# Nanobody side chains against a periplasmic alpha-amylase

A tryptophan on one helix of the target lay where two binder loops met, accepting the company of a serine from CDR1 and isoleucines from CDR3. The target was a periplasmic alpha-amylase from Bacteroidota, possibly just one domain of it, and the binder was a 122-residue nanobody. All structures and shifts in binding described here were computed, and none was measured.

Target sequence: MARPLVIENTVGDATLRSFMNWNDYENNTETQSILKHWQKLGRFRANHPAIGAGVHNMILETPYLFTRSFEKGDFKDVVMVGLNYPEGEKTIDVSGVFSNGAKIRDAYSGVLSEVINDEISIKSSDSVLLLEQI

Starting nanobody: QVQLVESGGGLVQAGGSLRLSCAASGRSSIISNIGWFRQAPGKERDIVAAIISFRNKTYYADSVKGRFTISRDNAKNTVYLQMNSLKPEDTAVYYCNAISYDLDSDTILQSWGQGTQVTVSS

Co-folded model of the target and the binder:
């Protein structure tokens, strides 16, 4: 059985060299895109204790949509993560997570939306959603 | 962590077809890349085809372009390699591989499947 290669979440030269054979497959001009991808994921985690310390709750299997929520004292943090979404306009049911009228940002694409009738709409070319209330 | 389970290998005559499957599982991991590598006897493990999941793009090695097609069934969280017009030089153990970001550990991980043998007879 193949052993997974564990690489620390440090975006830099060492991490890049560990995945150079993948970069050769993606063309050298795309090396920055995978680093930016990992940087977005790491920054979102660093900004949200819900990611690293929160409770996981799956909303949908396909596309994969889940929440992470964290509470400690009066502090509350809740985010939604979406994976494997098709490009273009994405409509996400946020009922029970974000209230109508809440301003939501997709931290992956930078696109902003507002909750209307328990839904948000994010138009982006990405397959990943990192949803946070702002 | 991502766990990968391969299937679909076997013996086939030159010119034939096979379809390999790689079922992925893991609730806290975000797959960045997933694809197929192969290793012929006495050779290094080489990439065959991959999906760059965060960009919805595919890659193919020059030796398989036009003959192999990688695809993904999101409902089953499964990646397929359709191999057509097989040649004896395609004989190898085929491995599924994924690069993922693990939300729980804040770690980038590489996971391999167990491998599936493809043998193409002339």
């Amino acid at each position: 059985m193949a052993r997974p290669l564990v690489i620390e979440n440090t975006v830099g030269d060492a991490t890049l060299r560990s995945f150079m054979n993948w970069n050769d497959y993606e063309n050298n001009t795309e090396t920055q895109s995978i680093l930016k991808h990992w940087q977005k994921l790491g920054r979102f985690r660093a900004n949200h204790p819900a990611i690293g310390a929160g409770v996981h709750n799956m909303i949908l299997e396909t596309p994969y949509l889940f929440t992470r929520s964290f509470e400690k004292g009066d502090f509350k943090d809740v985010v939604m993560v979406g994976l494997n979404y098709p490009e273009g306009e994405k409509t996400i049911d946020v009922s029970g997570v974000f209230s109508n009228g809440a301003k939501i940002r997709d931290a992956y694409s930078g696109v902003l939306s507002e909750v209307i009738n328990d839904e948000i709409s994010i138009k982006s070319s990405d397959s990943v959603l990192l949803l946070e209330q702002i | 962590q991502v766990q990968l389970v391969e299937s679909g290998g076997g013996l086939v005559q030159a010119g034939g077809s096979l379809r390999l499957s790689c079922a992925a599982s893991g609730r806290s991991s975000i797959i960045s890349n997933i694809g197929w590598f192969r290793q012929a006897p006495g050779k290094e493990r080489d990439i065959v085809a991959a999906i760059i999941s965060f960009r919805n793009k595919t890659y193919y090695a020059d030796s398989v372009k036009g003959r192999f097609t990688i695809s993904r069934d999101n409902a089953k969280n499964t990646v397929y390699l359709q191999m057509n017009s097989l040649k004896p030089e395609d004989t190898a153990v085929y491995y599924c591989n994924a690069i993922s970001y693990d939300l729980d550990s804040d770690t980038i991980l590489q996971s391999w499947g167990q491998g599936t043998q493809v043998t193409v007879s002339s």

Numbering is sequential along each chain and follows no antibody scheme. The tryptophan was target Trp38. Nearby, binder Ile30 and Tyr101 rested on target Leu41, while binder Leu103, Asp104 and Asp106 gathered around target Arg45. Each mutant was built on, and compared with, the best design so far, called the baseline.

## A50M and F54T

Together, A50M and F54T in CDR2 were predicted to diminish binding. Ala50 had touched target Trp22, but methionine found no steady partner. Phe54 had covered target Ser33, Ile34 and His37; threonine hydrogen-bonded to Ser33 and kept His37 but lost Ile34. The binder shifted, losing hydrogen bonds from its Ser32 and Ser53. Either change could have been responsible, and neither was kept.

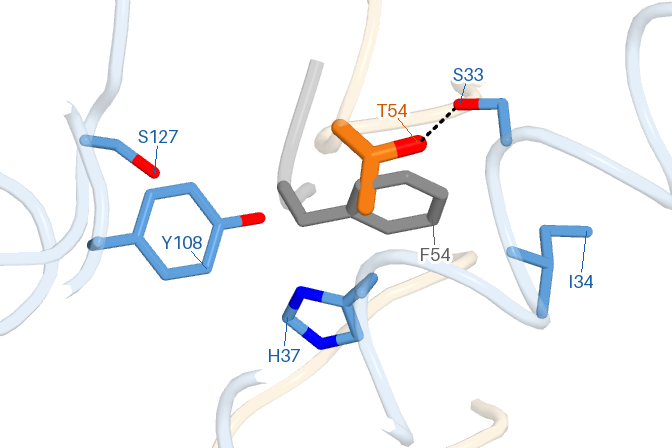
F54T near target Ser33, Ile34 and His37, with the old side chain gray, the new one orange and target residues blue. Each close-up shows one of several predicted models, with close polar atoms joined by dashes; some don't hold up in repeat predictions, and the text doesn't count them.

## L103Q and L109I

The CDR3 pair L103Q and L109I was expected to reduce affinity sharply. Leu103 had nestled against target Ile51 and Phe66, whereas Leu109 only grazed target Ile7. The mutant could not be placed reliably on the target. A polar amide on a hydrophobic patch was a plausible cause, though the changes were not separated.

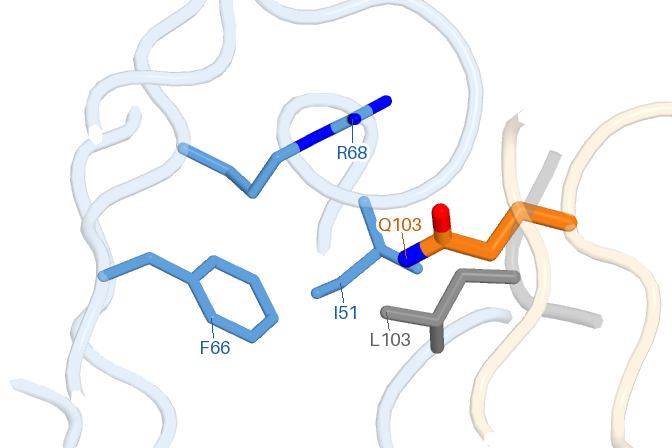
L103Q beside target Ile51, Phe66 and Arg68.

## F54L and D104E

Combining F54L with D104E was predicted to diminish binding greatly. Leucine removed the ring that had lain along target Ser33, Ile34 and His37, and glutamate lengthened the acid that had paired with target Arg68. No dependable model of the complex emerged. Both changes look conservative, but preserving hydrophobicity or charge does not preserve shape.

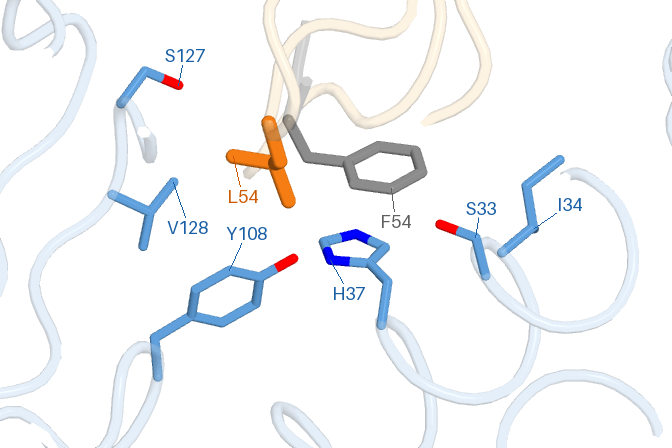
F54L with target Ser33, Ile34 and His37.

## R55L

R55L in CDR2 was expected to enhance affinity. Arginine had scarcely reached target Ser33, while leucine settled against both Glu30 and Ser33. The binder moved, bringing its Ile52 onto target Ile34 and giving up hydrogen bonds to target His37 and Ser127. Better packing along the helix probably outweighed those losses. This mutant became the baseline.

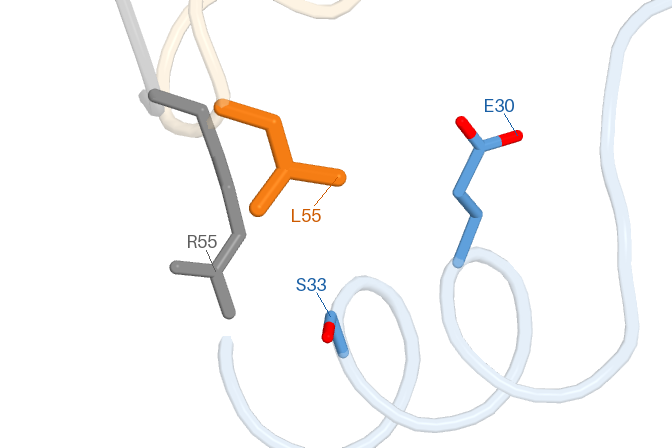
R55L next to target Glu30 and Ser33.

## L109V

Predicted binding was essentially unchanged by L109V in CDR3. Leucine had leaned on target Glu8, which the shorter valine only brushed, and a hydrogen bond appeared between binder Arg72 and target Asn84. The leucine contact apparently mattered little. The baseline stayed as it was.

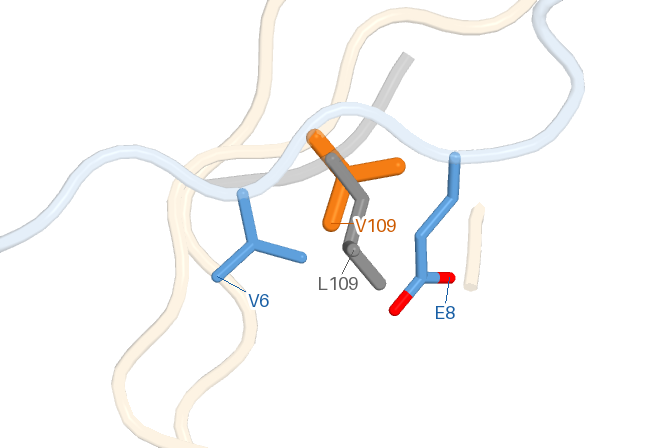
L109V near target Val6 and Glu8.

## L55E and T107G

The mutant carrying L55E and T107G was expected to reduce affinity. Glu55 hydrogen-bonded to target Ser33 but lost leucine's packing on target Glu30, and Gly107 lost threonine's contact with target Glu8. The binder also shifted. An acid near target Glu30 may have been unfavorable, or glycine may have loosened CDR3.

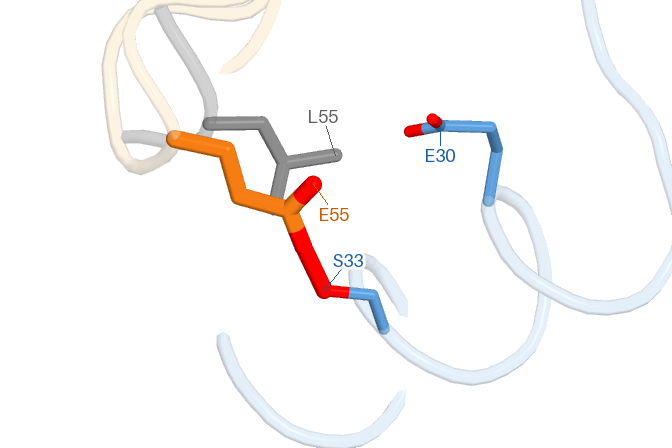
L55E alongside target Glu30 and Ser33.

## Y101F

Y101F, which removed only a hydroxyl from CDR3, was predicted to diminish binding severely. Phenylalanine still lay on target Leu41, as tyrosine had. The contacts did not explain so large an effect: the hydroxyl seemed to matter, although no hydrogen bond had been identified for it.

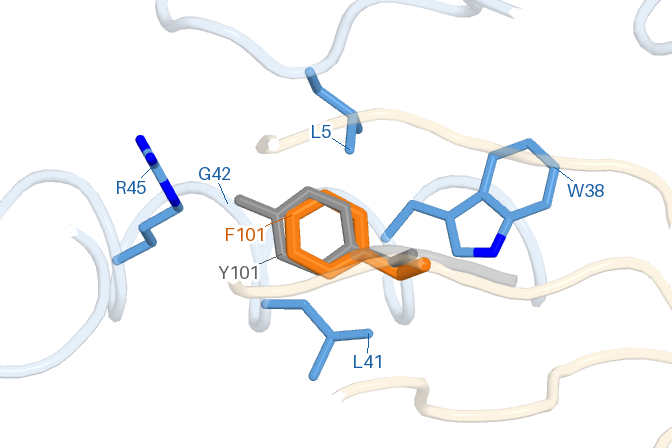
Y101F among target Trp38, Leu41, Gly42 and Arg45.

## Y101Q

At the same position, Y101Q was expected to reduce affinity. Glutamine kept the contact with target Leu41, while elsewhere binder Arg27 left target His56. Neither a bare ring nor a flexible polar chain matched tyrosine, suggesting that the site favored a ring and a polar tip together.

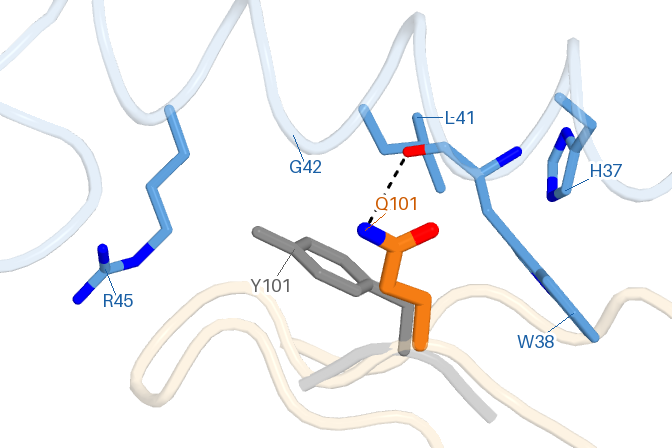
Y101Q with target His37, Trp38, Leu41 and Arg45.

## Y59R and D106K

A large drop in affinity was predicted for Y59R with D106K. Tyr59 had lacked a steady partner, whereas arginine reached target Trp22 and formed a salt bridge with target Glu30. Asp106, however, had formed salt bridges with target Arg3 and Arg45, and lysine put a positive charge beside Arg45. That repulsion may have outweighed the new contacts, though the binder's position changed too.

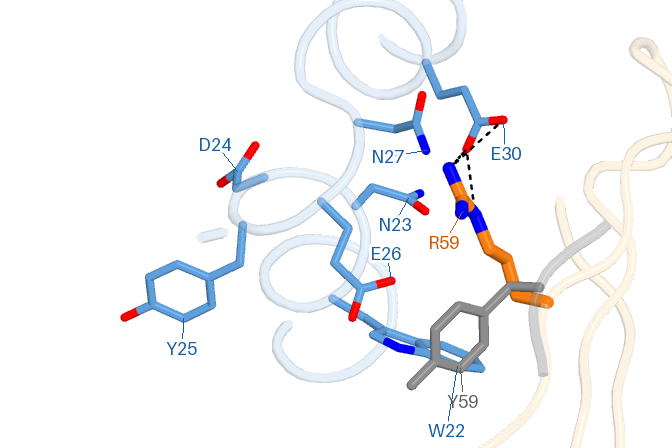
Y59R near target Trp22, Tyr25 and Glu30.

## I30W and Q110Y

Introducing I30W and Q110Y was predicted to diminish binding greatly. Ile30 in CDR1 had fitted against target Leu41 and Leu83, while Gln110 in CDR3 hardly met target Phe19. The mutant's placement was too uncertain to read. Tryptophan may have been too bulky, but the tyrosine could not be cleared of blame.

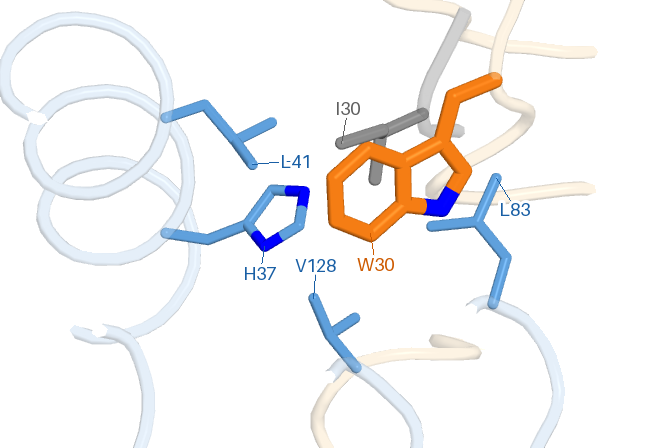
I30W beside target His37, Leu41, Leu83 and Val128.

## I99M and I108E

I99M and I108E, both in CDR3, were expected to reduce affinity steeply. Both isoleucines had pressed on target Trp38, with Ile99 also meeting target Phe19 and Trp22, and Ile108 target Val6 and Ile7. No trustworthy arrangement was found for the mutant. Burying a charge among nonpolar groups is costly, which made glutamate a suspect, though an unproven one.

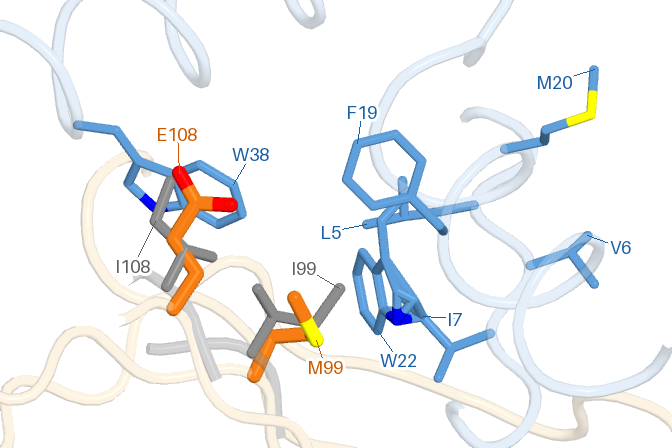
I108E and I99M with target Val6, Ile7, Phe19, Trp22 and Trp38.

## T107L and L109V

Pairing T107L with L109V was predicted to boost binding. Thr107 and Leu109 had both touched target Glu8, yet neither replacement held a steady contact, so the interface offered no explanation. Because L109V alone had been neutral on the same baseline, the gain probably required Leu107, alone or with the valine. Both changes joined R55L in the baseline.

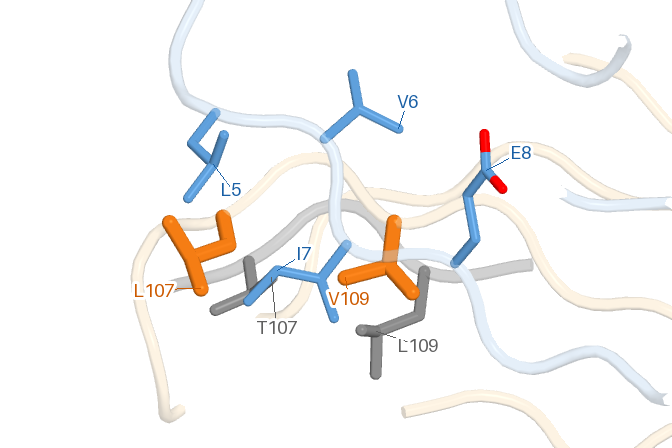
T107L and L109V along target Leu5, Val6, Ile7 and Glu8.

## K57L

Affinity was expected to fall sharply with K57L in CDR2. Lysine had lain against target Glu30 and formed a salt bridge with it; leucine made only glancing contact. Binder Asn33 also lost its hydrogen bond to target Glu26. Unlike the arginine replaced earlier at position 55, this basic residue had a charged partner, which likely made it costly to remove.

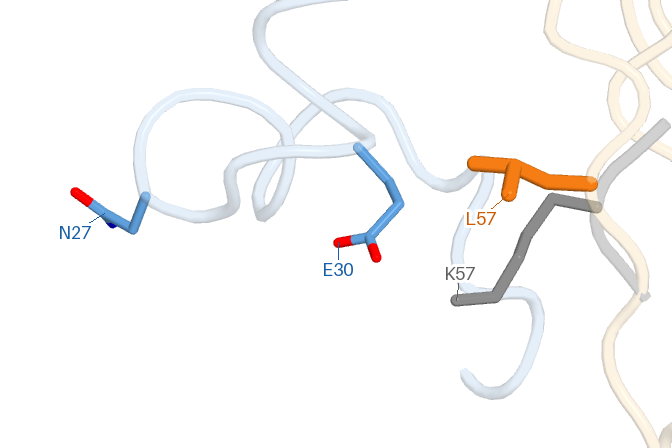
K57L next to target Asn27 and Glu30.

## Y101N

Y101N was predicted to diminish binding strongly. In this baseline, tyrosine spanned target Trp38, Leu41 and Gly42, and the short asparagine retained only Leu41. A salt bridge gained between binder Asp106 and target Arg45 did not compensate. As with phenylalanine and glutamine, supplying only part of tyrosine's chemistry appeared insufficient.

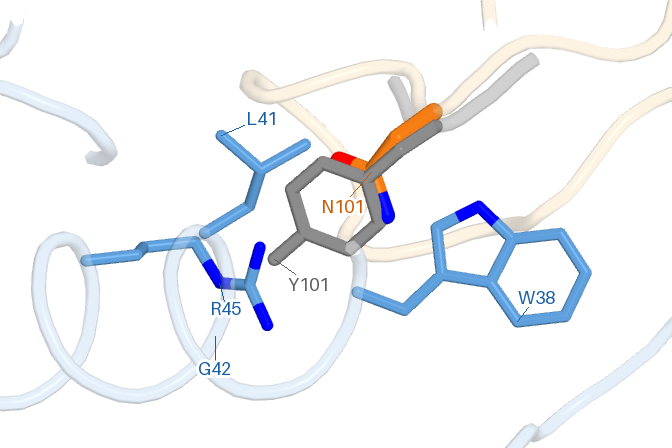
Y101N among target Trp38, Leu41, Gly42 and Arg45.

## N33I and Q110E

N33I in CDR1 and Q110E in CDR3 were together expected to enhance affinity. Asn33 had touched target Trp22 and hydrogen-bonded to Glu26, whereas isoleucine met target Phe19, a suitable nonpolar partner. Position 110 moved from target Ser18 to Thr15, where glutamate formed a hydrogen bond.

The binder shifted as well: its Phe37 and Ala50 left target Trp22, and its Ser32 gained hydrogen bonds to target His37 and Trp38. The benefit could not be assigned to either change alone, and both entered the baseline.

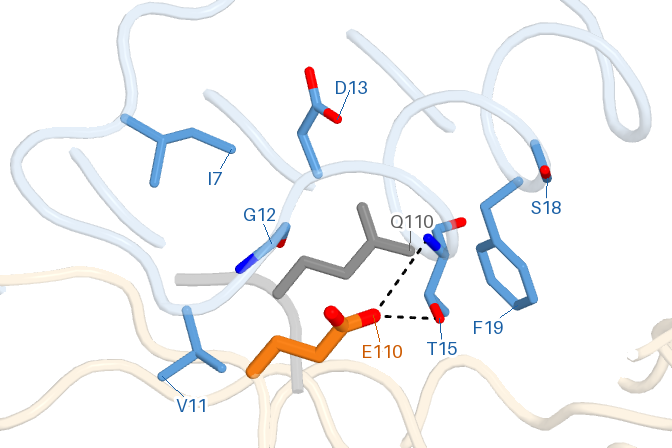
Q110E near target Thr15, Ser18 and Phe19.

## R27H

R27H in CDR1 left the expected affinity about the same. Histidine preserved the contact with target His56 and the hydrogen bond to target Tyr64, which involved the backbone. It also relieved the close approach of like charges at target Arg68, suggesting that this repulsion had cost little. The baseline kept Arg27.

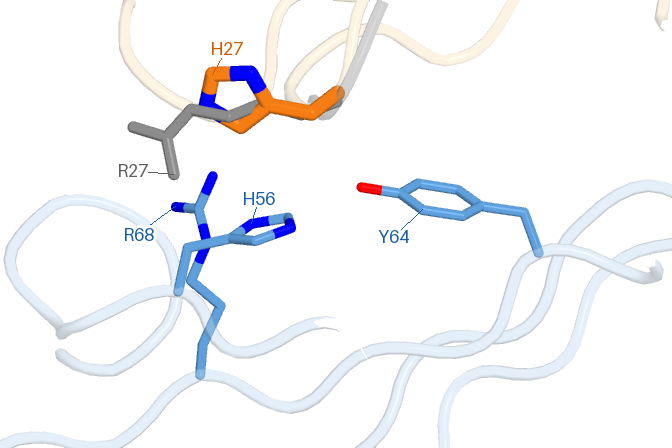
R27H beside target His56, Tyr64 and Arg68.

## S32R

The CDR1 change S32R was predicted to diminish binding drastically. Serine had sat against target Trp38, hydrogen-bonding to it and to His37. With arginine, the complex could not be modelled with confidence. A long, charged side chain probably could not fit where a small hydroxyl had served.

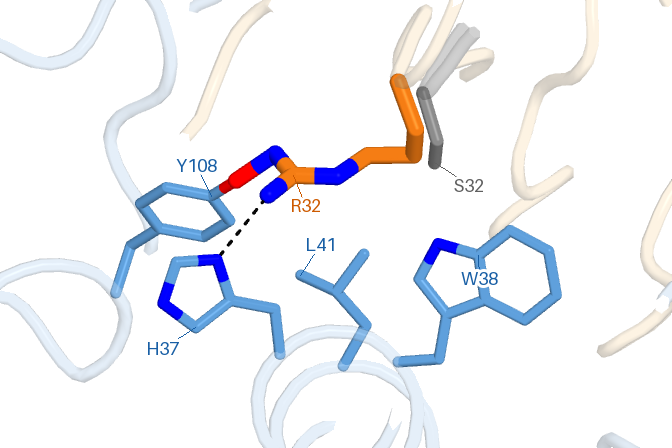
S32R with target His37, Trp38, Leu41 and Tyr108.

## D106G

D106G in CDR3 was expected to enhance affinity. In this baseline, Asp106 rested on target Arg45 without its earlier salt bridge. Glycine barely reached the arginine, but binder Tyr101 now lay against it, while binder Ile108 lost target Ile7. Removing the side chain may have let the loop settle without adding the positive charge that lysine had brought. The change was kept.

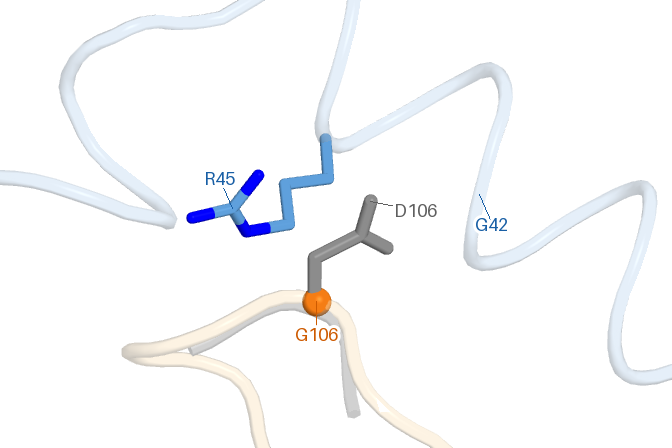
D106G near target Gly42 and Arg45.

## The design with N33I, R55L, D106G, T107L, L109V and Q110E

The best design carried these six changes and was predicted to bind far better than the starting nanobody, with a confidently modelled interface.

Final nanobody: QVQLVESGGGLVQAGGSLRLSCAASGRSSIISIIGWFRQAPGKERDIVAAIISFLNKTYYADSVKGRFTISRDNAKNTVYLQMNSLKPEDTAVYYCNAISYDLDSGLIVESWGQGTQVTVSS

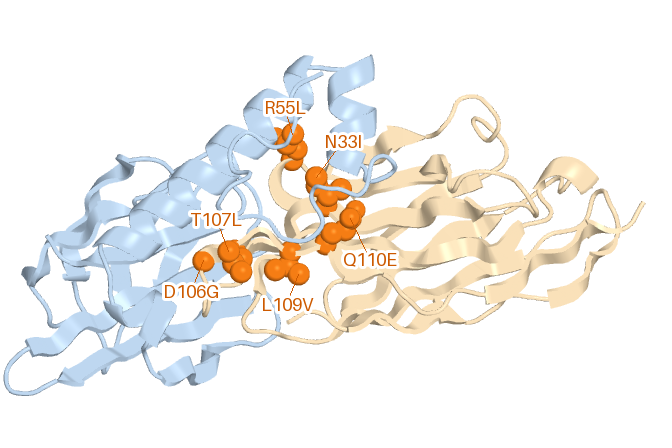
The whole final complex, with the target pale blue, the binder pale orange and side chains that differ from the start as orange spheres.

## What the predictions favored

The predictions favored a largely nonpolar cover over target Trp38 and Leu41, supplied by binder Ile30, Ile99, Ile108 and Tyr101, with the small Ser32 hydrogen-bonding to target His37 and Trp38. Single changes gave the firmest evidence: tyrosine at binder position 101 outperformed every replacement tried, serine at 32 far outperformed arginine, and lysine at 57, paired with target Glu30, far outperformed leucine. Leucine was preferred to arginine at 55, and glycine to aspartate at 106.

Paired changes gave more tentative support to binder Phe54 along target Ser33, Ile34 and His37, binder Leu103 on target Ile51 and Phe66, and binder Asp104 opposite target Arg68. The same caution applied to binder Ile33 on target Phe19 and binder Glu110 at target Thr15. Binder Leu107 with Val109 was favored without any clear contact to account for it.

The changes to avoid, by these predictions, were added bulk at binder positions 32 and possibly 30, loss of the charge at 57 and, less certainly, polar groups at 103 or 108 and a positive charge beside target Arg45. Even close chemical relatives were risky where a side chain already fitted, most clearly at binder Tyr101.